# Substitutions in a minibinder against a DUF302 domain-containing protein

The target was a DUF302 domain-containing protein from unclassified Actinomycetota.

Target sequence: MRMGELSVILDQPLEKAEASVRHALKEQGFGVLTEIDVAQVFKDKLDVTRRPLKILGACNPVMANEAISRDIDVALVLPCNVVLDAVSDTQTVVSIADPMTIMPGADLSDLVDQAKKRLAAVVETLAKPGPTVEPGLVD

Starting binder sequence: SNPESEEERKKELEEEFERVMEEARKTGDKGILAEFAKEMNRNADIVSAELLVAFAKFVLAFP

Here is the predicted structure of the unmutated complex.
């Protein structure tokens, strides 16, 4: 895993992967504010076919409000993007925007660090074995 | 195969995206966006999440 990359491969089709991602985001205080069905956009706007891909816009409202209070231009780069790319019928790659990349200002570093820790926890949750893994042996 | 690194291919694709956006804004021509979408499909192995997001949002907002 490369430094600064918030990504994971799920052995799930897009719909199930999306449900898992939404749940993990919620556990870390992120709501999903926006959704773009990219395959549908390509088809509707460009008449181009592509494999399923969805972009979710995730936001922790407490952190976002604080960041915007410090610098209103933060509102131009939020919410944080979460990309779900169905690379096959059975696998979805989930990629989450790195807050350090989109908000690089030193005056925001404490909030960026907090956001990155929570998004890393999302990735960690998603990387754990699915519900069919021996649940009684995890702990 | 890549005559240089995957990094060089990524850089070239990102630079082409910038030119495609500029030309589409100037002309209103969706055809150049469609061709770039097809190029991204052909080069899926090197398309970053950031590029996908930027392109999809540009297309969605394009009149």
């Amino acid at each position: 895993m490369r430094m600064g990359e918030l990504s994971v491969i799920l052995d799930q089709p897009l719909e199930k992967a999306e449900a898992s991602v939404r749940h993990a985001l919620k556990e870390q205080g992120f709501g999903v504010l926006t959704e773009i069905d990219v395959a549908q956009v390509f088809k509707d706007k460009l008449d181009v076919t592509r494999r399923p891909l969805k972009i979710l816009g995730a936001c922790n409202p407490v952190m976002a409000n604080e960041a915007i209070s410090r610098d209103i231009d933060v509102a131009l780069v939020l919410p944080c993007n979460v990309v779900l790319d169905a690379v096959s019928d059975t696998q979805t790659v989930v990629s989450i925007a790195d807050p350090m990349t989109i908000m690089p200002g030193a005056d925001l570093s404490d909030l960026v660090d907090q956001a990155k820790k929570r998004l890393a926890a999302v990735v960690e949750t998603l990387a754990k074995p699915g519900p069919t893994v021996e649940p009684g042996l995890v702990d | 195969s890549n005559p240089e690194s995957e990094e060089e291919r990524k850089k070239e694709l990102e630079e082409e995206f910038e030119r495609v956006m500029e030309e589409a804004r100037k002309t209103g021509d969706k055809g150049i966006l469609a061709e770039f979408a097809k190029e991204m499909n052909r080069n899926a192995d090197i398309v970053s999440a950031e590029l996908l997001v930027a392109f999809a949002k540009f297309v969605l907002a394009f009149p």

Every structure and binding outcome described here was computed rather than measured.

## Around the target's L46 and R2

Round 1 made the substitution V59->Q in the binder's third helix, where valine lay against the target's V41, K45 and L46. Predicted binding went down sharply, and the starting design remained the running best. The variant could not be placed reliably on the target, perhaps because a polar amide suited this largely hydrophobic patch poorly.

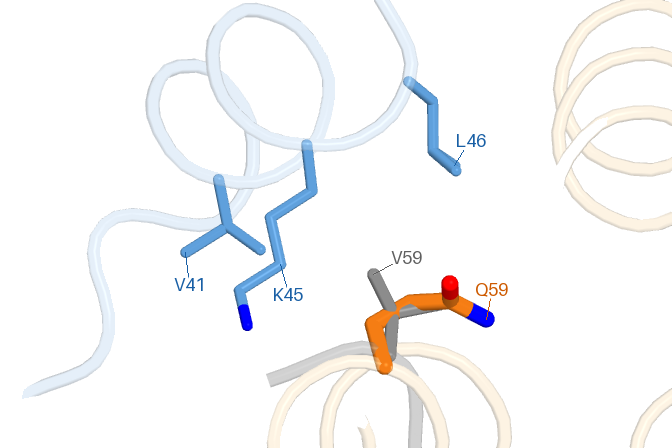
V59->Q beside target V41, K45 and L46, with the old side chain gray, the new one orange and target residues blue. Dashes in these pictures mark polar contacts in a single prediction; some don't hold up in repeat predictions, and the text doesn't count them.

Round 2 tried A34->L in the second helix, where alanine only grazed the target's L46 and V48. Introducing leucine greatly decreased predicted affinity. No dependable binding arrangement emerged, which suggested there was little room for a larger side chain.

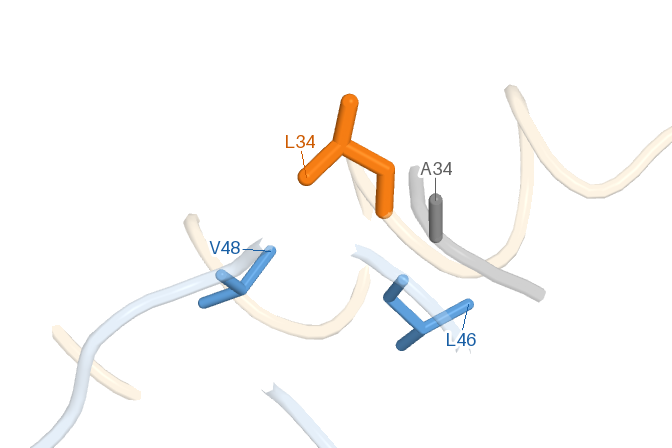
A34->L beside target L46 and V48.

Round 3 combined L33->F + F55->V + V59->A. All three original residues touched the target's L46, with F55 also meeting F42, and V59 meeting V41 and K45. The binding outlook was likely negative. Binder F33 still reached L46, but V55 and A59 rested only on target F42. Thinner hydrophobic coverage may have mattered, although neighboring contacts also shifted and no single substitution could be blamed.

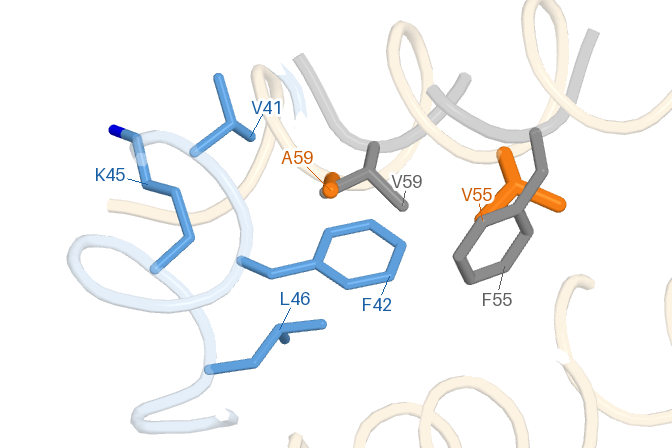
V59->A and F55->V beside target V41, F42, K45 and L46.

Round 4 made K10->G in the first helix, where lysine sat near the target's similarly charged R2. Computed against the running best, the outcome was positive for binding, and the substitution was carried forward. Glycine hardly touched R2, so the gain plausibly came from relieving repulsion.

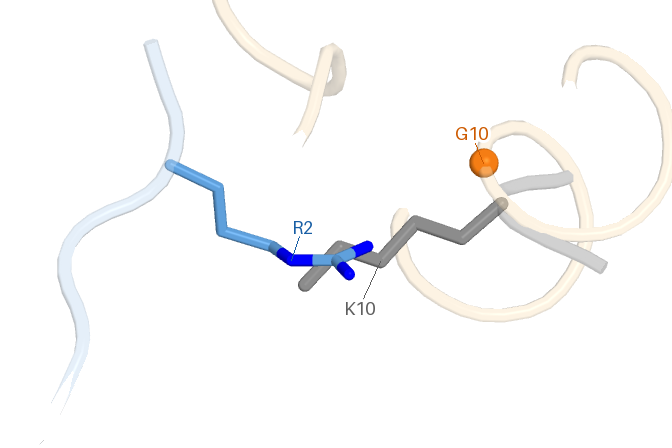
K10->G beside target R2.

Round 5 tested L33->F alone, replacing a second-helix leucine that leaned on target L46. Relative to the running best, this made a poorer predicted binder. Phenylalanine still met L46, but the backbone of binder F62 lost its hydrogen bond to target K45. The rigid ring may have disturbed the local fit.

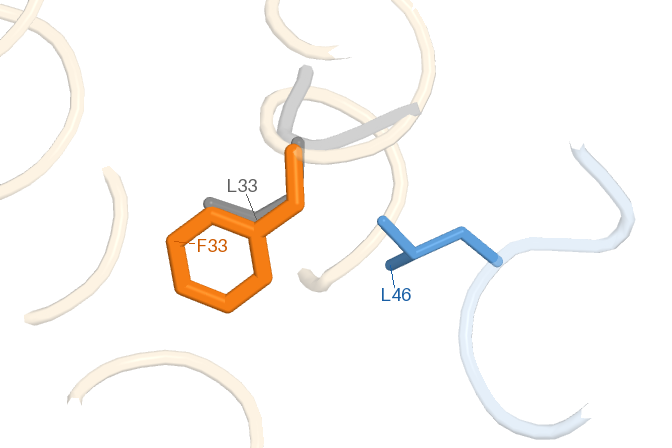
L33->F beside target L46.

Round 6 modified the third helix through F55->L, where the ring had contacted target F42 and L46. Predicted affinity held steady, and the running best was unchanged. Leucine kept only F42, while binder V59 also reached F42 and binder D45 formed a salt bridge with target R51. These gains may have offset the losses, which included binder A37's contact with target V48.

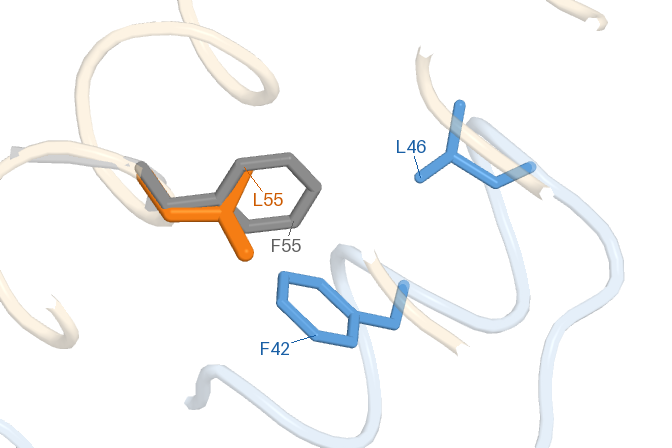
F55->L beside target F42 and L46.

Round 7 tried V59->W, again replacing the valine set against target V41, K45 and L46. Predicted binding dropped steeply, and the model gave no trustworthy placement. Tryptophan was probably too bulky, implying that size mattered here as well as hydrophobicity.

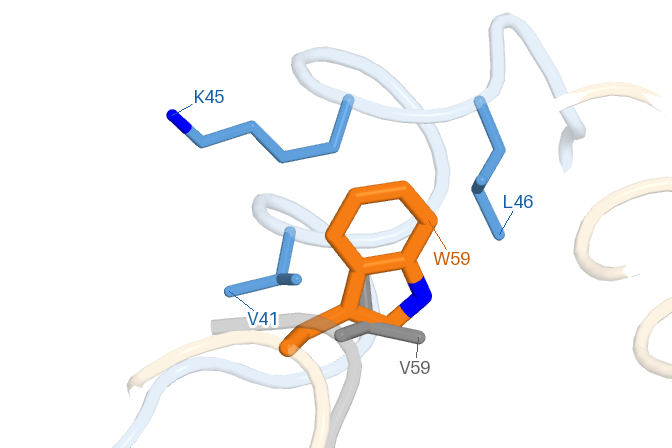
V59->W beside target V41, K45 and L46.

## The target's N-terminus and D47–R51 loop

Round 8 combined E7->R + E14->K + L52->K. In the first helix, E7 brushed target R2 and E14 had no lasting contact; in the third, L52 lay on target M1 and L53. Introducing the set decreased predicted affinity. Neither R7 nor K14 engaged the target steadily. Binder K52 formed a salt bridge with target D85, but backbone hydrogen bonds to target M1 and R2 disappeared. The new charge pair apparently could not compensate for a loosened N-terminal contact.

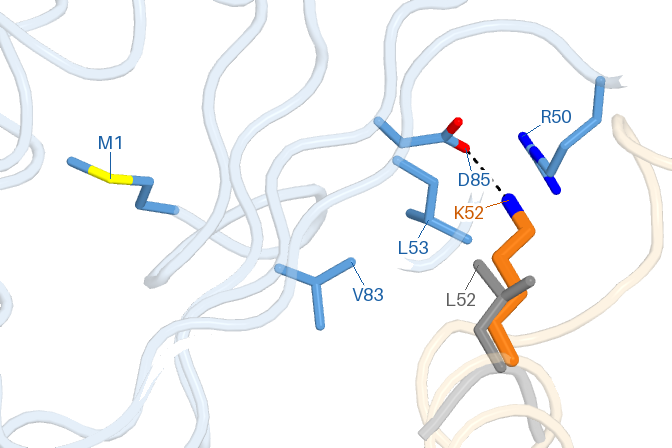
L52->K beside target M1, R50, L53, V83 and D85.

Round 9 combined A34->L + N41->V + L52->F. Binder A34 had skimmed target L46 and V48, N41 in the second helix had hydrogen-bonded to the backbone of target T49, and L52 had covered target M1 and L53. The predicted binding outlook was strongly negative. On the target, L46 now met the leucine, F42 the valine, and M1, R50 and L53 the phenylalanine. Round 2 made A34->L a suspect, though the lost hydrogen bond could also have contributed.

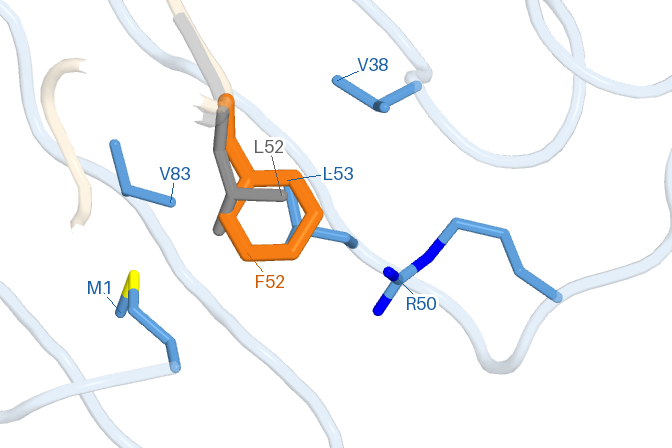
L52->F beside target M1, V38, R50, L53 and V83.

Round 10 made S48->Y in the loop before the binder's third helix, where serine lightly touched target M1 and R2. The computed outcome was flat for binding, so serine stayed. Tyrosine lay against R2, and binder D45 gained a backbone hydrogen bond with R2 and a salt bridge with target R51. The contacts did not explain the lack of benefit.

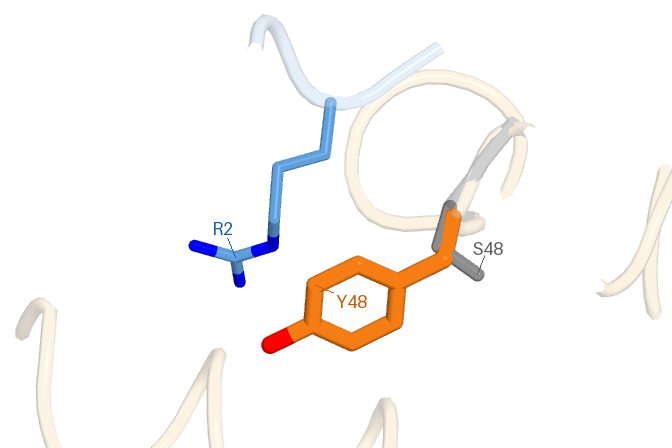
S48->Y beside target R2.

Round 11 combined A34->W + A37->W + V53->S. In the second helix, A34 bordered target L46 and V48, and A37 sat against target F42 and V48; in the third, V53 met target I55 and N81. Relative to the running best, this was a far poorer predicted binder, with no reliable position on the target. The tryptophans may have crowded the interface, while serine offered less hydrophobic surface.

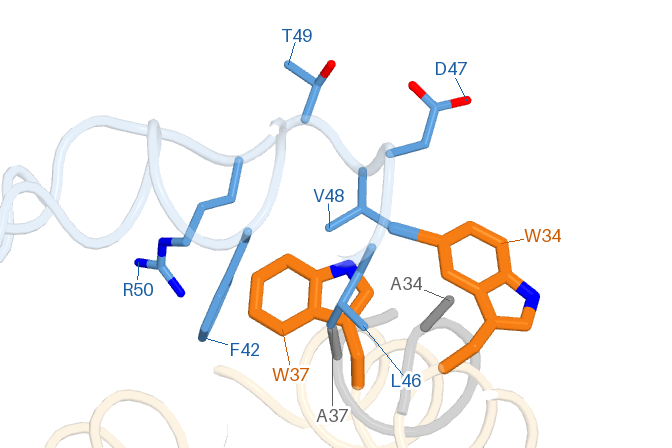
A37->W and A34->W beside target F42 and L46 through R50.

Round 12 modified the binder through N41->E, replacing the amide that hydrogen-bonded to the backbone of target T49. Predicted affinity rose, and the substitution joined K10->G in the running best. Glutamate lay along target R50 and hydrogen-bonded to the backbone of R51, while nearby hydrophobic contacts rearranged. A negative charge probably suited this arginine-bearing loop.

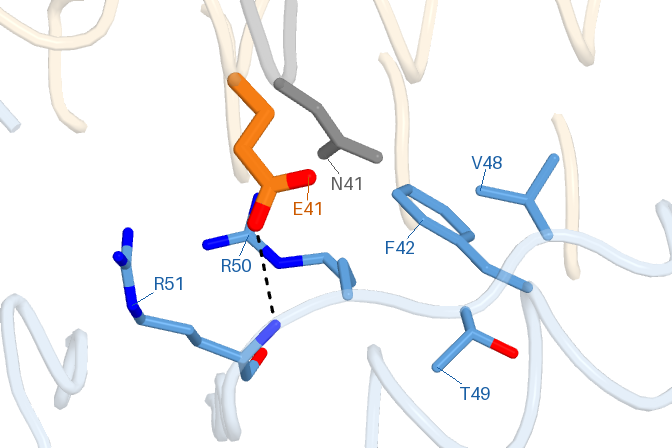
N41->E beside target F42, V48, T49, R50 and R51.

Round 13 tested E7->R alone, at a first-helix position that now had no persistent target contact. Predicted binding stayed put, and the substitution was not kept. Arginine found no steady partner either, which probably explained why reversing the charge mattered so little.

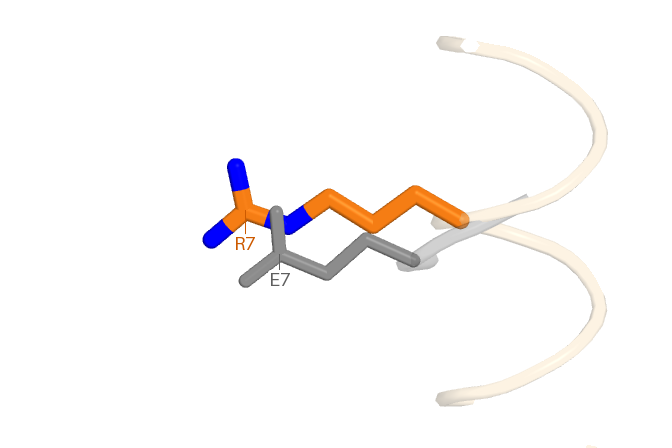
E7->R, with no target residue near enough to be drawn.

Round 14 made K38->R in the second helix, where lysine rested on target V48. Introducing arginine left predicted affinity essentially unchanged, and the running best stood. Arginine met the same valine, suggesting that either side chain's hydrocarbon stem could serve.

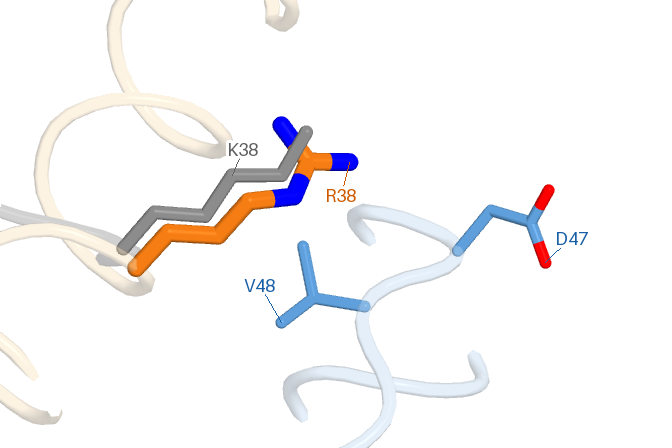
K38->R beside target D47 and V48.

## The binder's second and third helices and their connecting loop

Round 15 combined K38->R + D45->H + L60->I. In the second helix, K38 touched target V48 and D45 grazed target R2. In the third, L60 contacted target I36 and V41, with a backbone hydrogen bond to target K45. The binding outlook was likely positive, and all three substitutions were carried forward.

Binder R38 and I60 preserved their predecessors' contacts, H45 only brushed target M1 and R2, and binder K57 lost its contact with target I36. None of this clearly explained the gain. Since K38->R alone had been neutral, the benefit presumably involved one or both of the other substitutions.

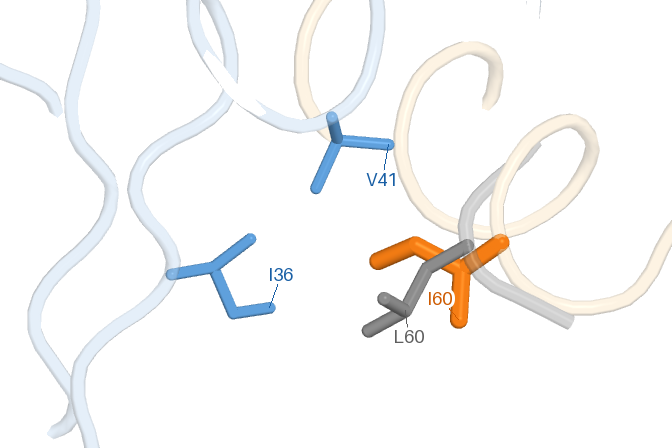
L60->I beside target I36 and V41.

Round 16 made V47->E in the connecting loop, where valine's backbone hydrogen-bonded to that of target R2. Computed against the running best, the outcome was negative for binding. That bond was lost, and glutamate sat near target D85. Repulsion between the carboxylates may have displaced the loop.

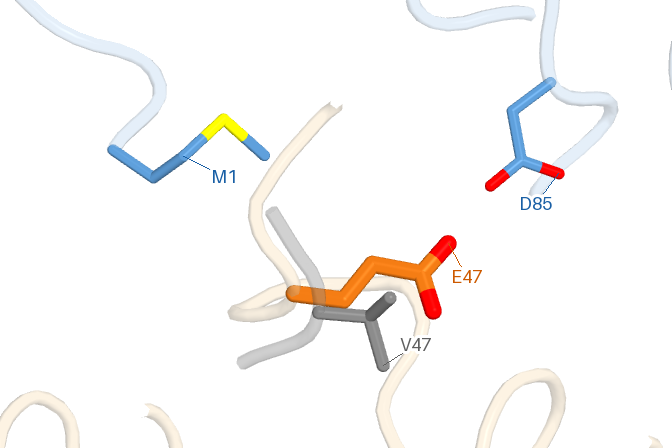
V47->E beside target M1 and D85.

Round 17 tried A34->M at the alanine that scarcely reached target L46 and V48. Relative to the running best, the variant was predicted to bind less well. Methionine made fuller contact with both residues, but even its flexible side chain may have been too large for the space.

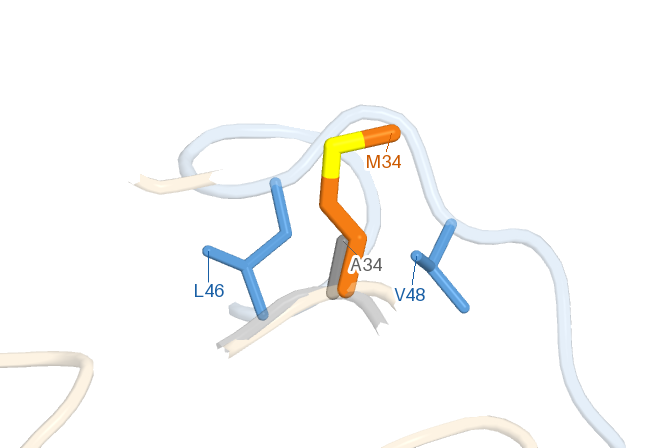
A34->M beside target L46 and V48.

Round 18 modified the third helix through A56->V, where alanine sat on target V38. Predicted affinity held steady, so alanine was retained. Valine additionally reached target F42 and I55, but binder K30 and A49 lost contact with target L46 and M1, respectively. Gains and losses may have cancelled.

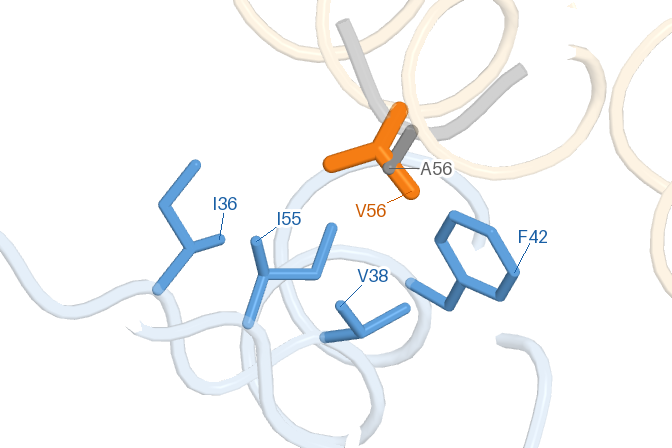
A56->V beside target I36, V38, F42 and I55.

Round 19 made A34->V, again at the alanine bordering target L46 and V48. Predicted binding went down. Valine pressed against both, while binder K30 and R38 lost their contacts with them and binder E41 lost its hydrogen bond to the backbone of target R51. As with the other replacements here, added bulk seemed to keep the helix from seating well.

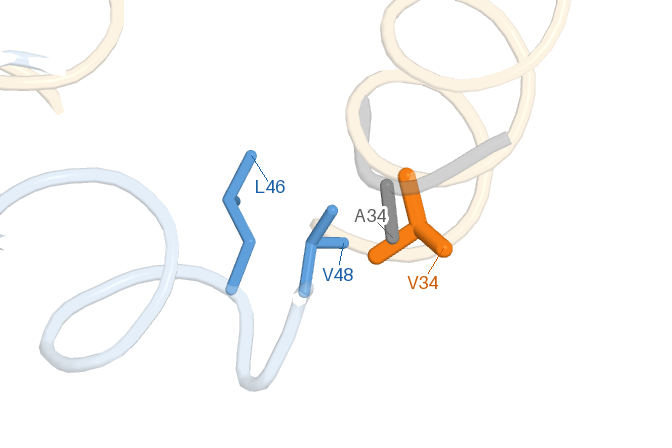
A34->V beside target L46 and V48.

## The interface as a whole

The overall best design came from round 15 and carried K10->G + K38->R + N41->E + D45->H + L60->I. It was predicted to bind far better than the start, with a confidently modelled interface.

Final binder sequence: SNPESEEERGKELEEEFERVMEEARKTGDKGILAEFAREMERNAHIVSAELLVAFAKFVIAFP

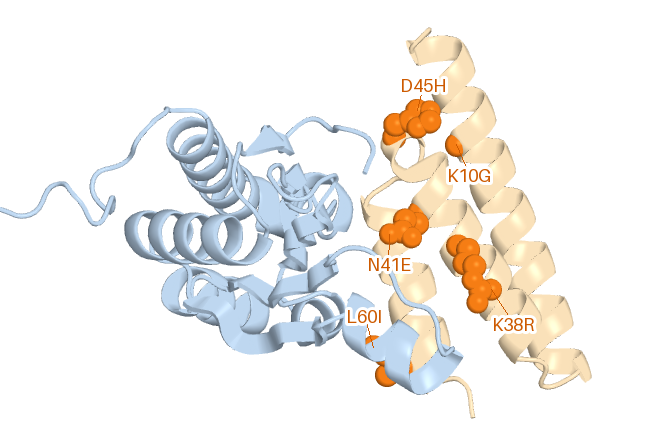
The final complex, with the target pale blue, the binder pale orange and side chains that differ from the start as orange spheres.

The predictions favored a closely fitted hydrophobic face. Binder L33, A37, F55 and V59 covered the target's F42 and L46, while V53, A56 and I60 met target I55, V38, I36 and V41. Leucine was preferred to phenylalanine at binder position 33, and valine to glutamine or tryptophan at 59. Position 55 tolerated leucine and 56 tolerated valine, but every design that enlarged A34 fared worse.

Around that face, the predictions favored glutamate at binder position 41, which in the final model also formed a salt bridge with target R51, and glycine over lysine at position 10, near target R2. They also favored keeping the backbone hydrogen bonds from binder A44 and V47 to target M1 and R2. Leucine remained suitable at 52, although its alternatives were tested only in combinations. The features to avoid were like charges near target R2 or D85, and extra bulk at binder positions 33, 34 and 59.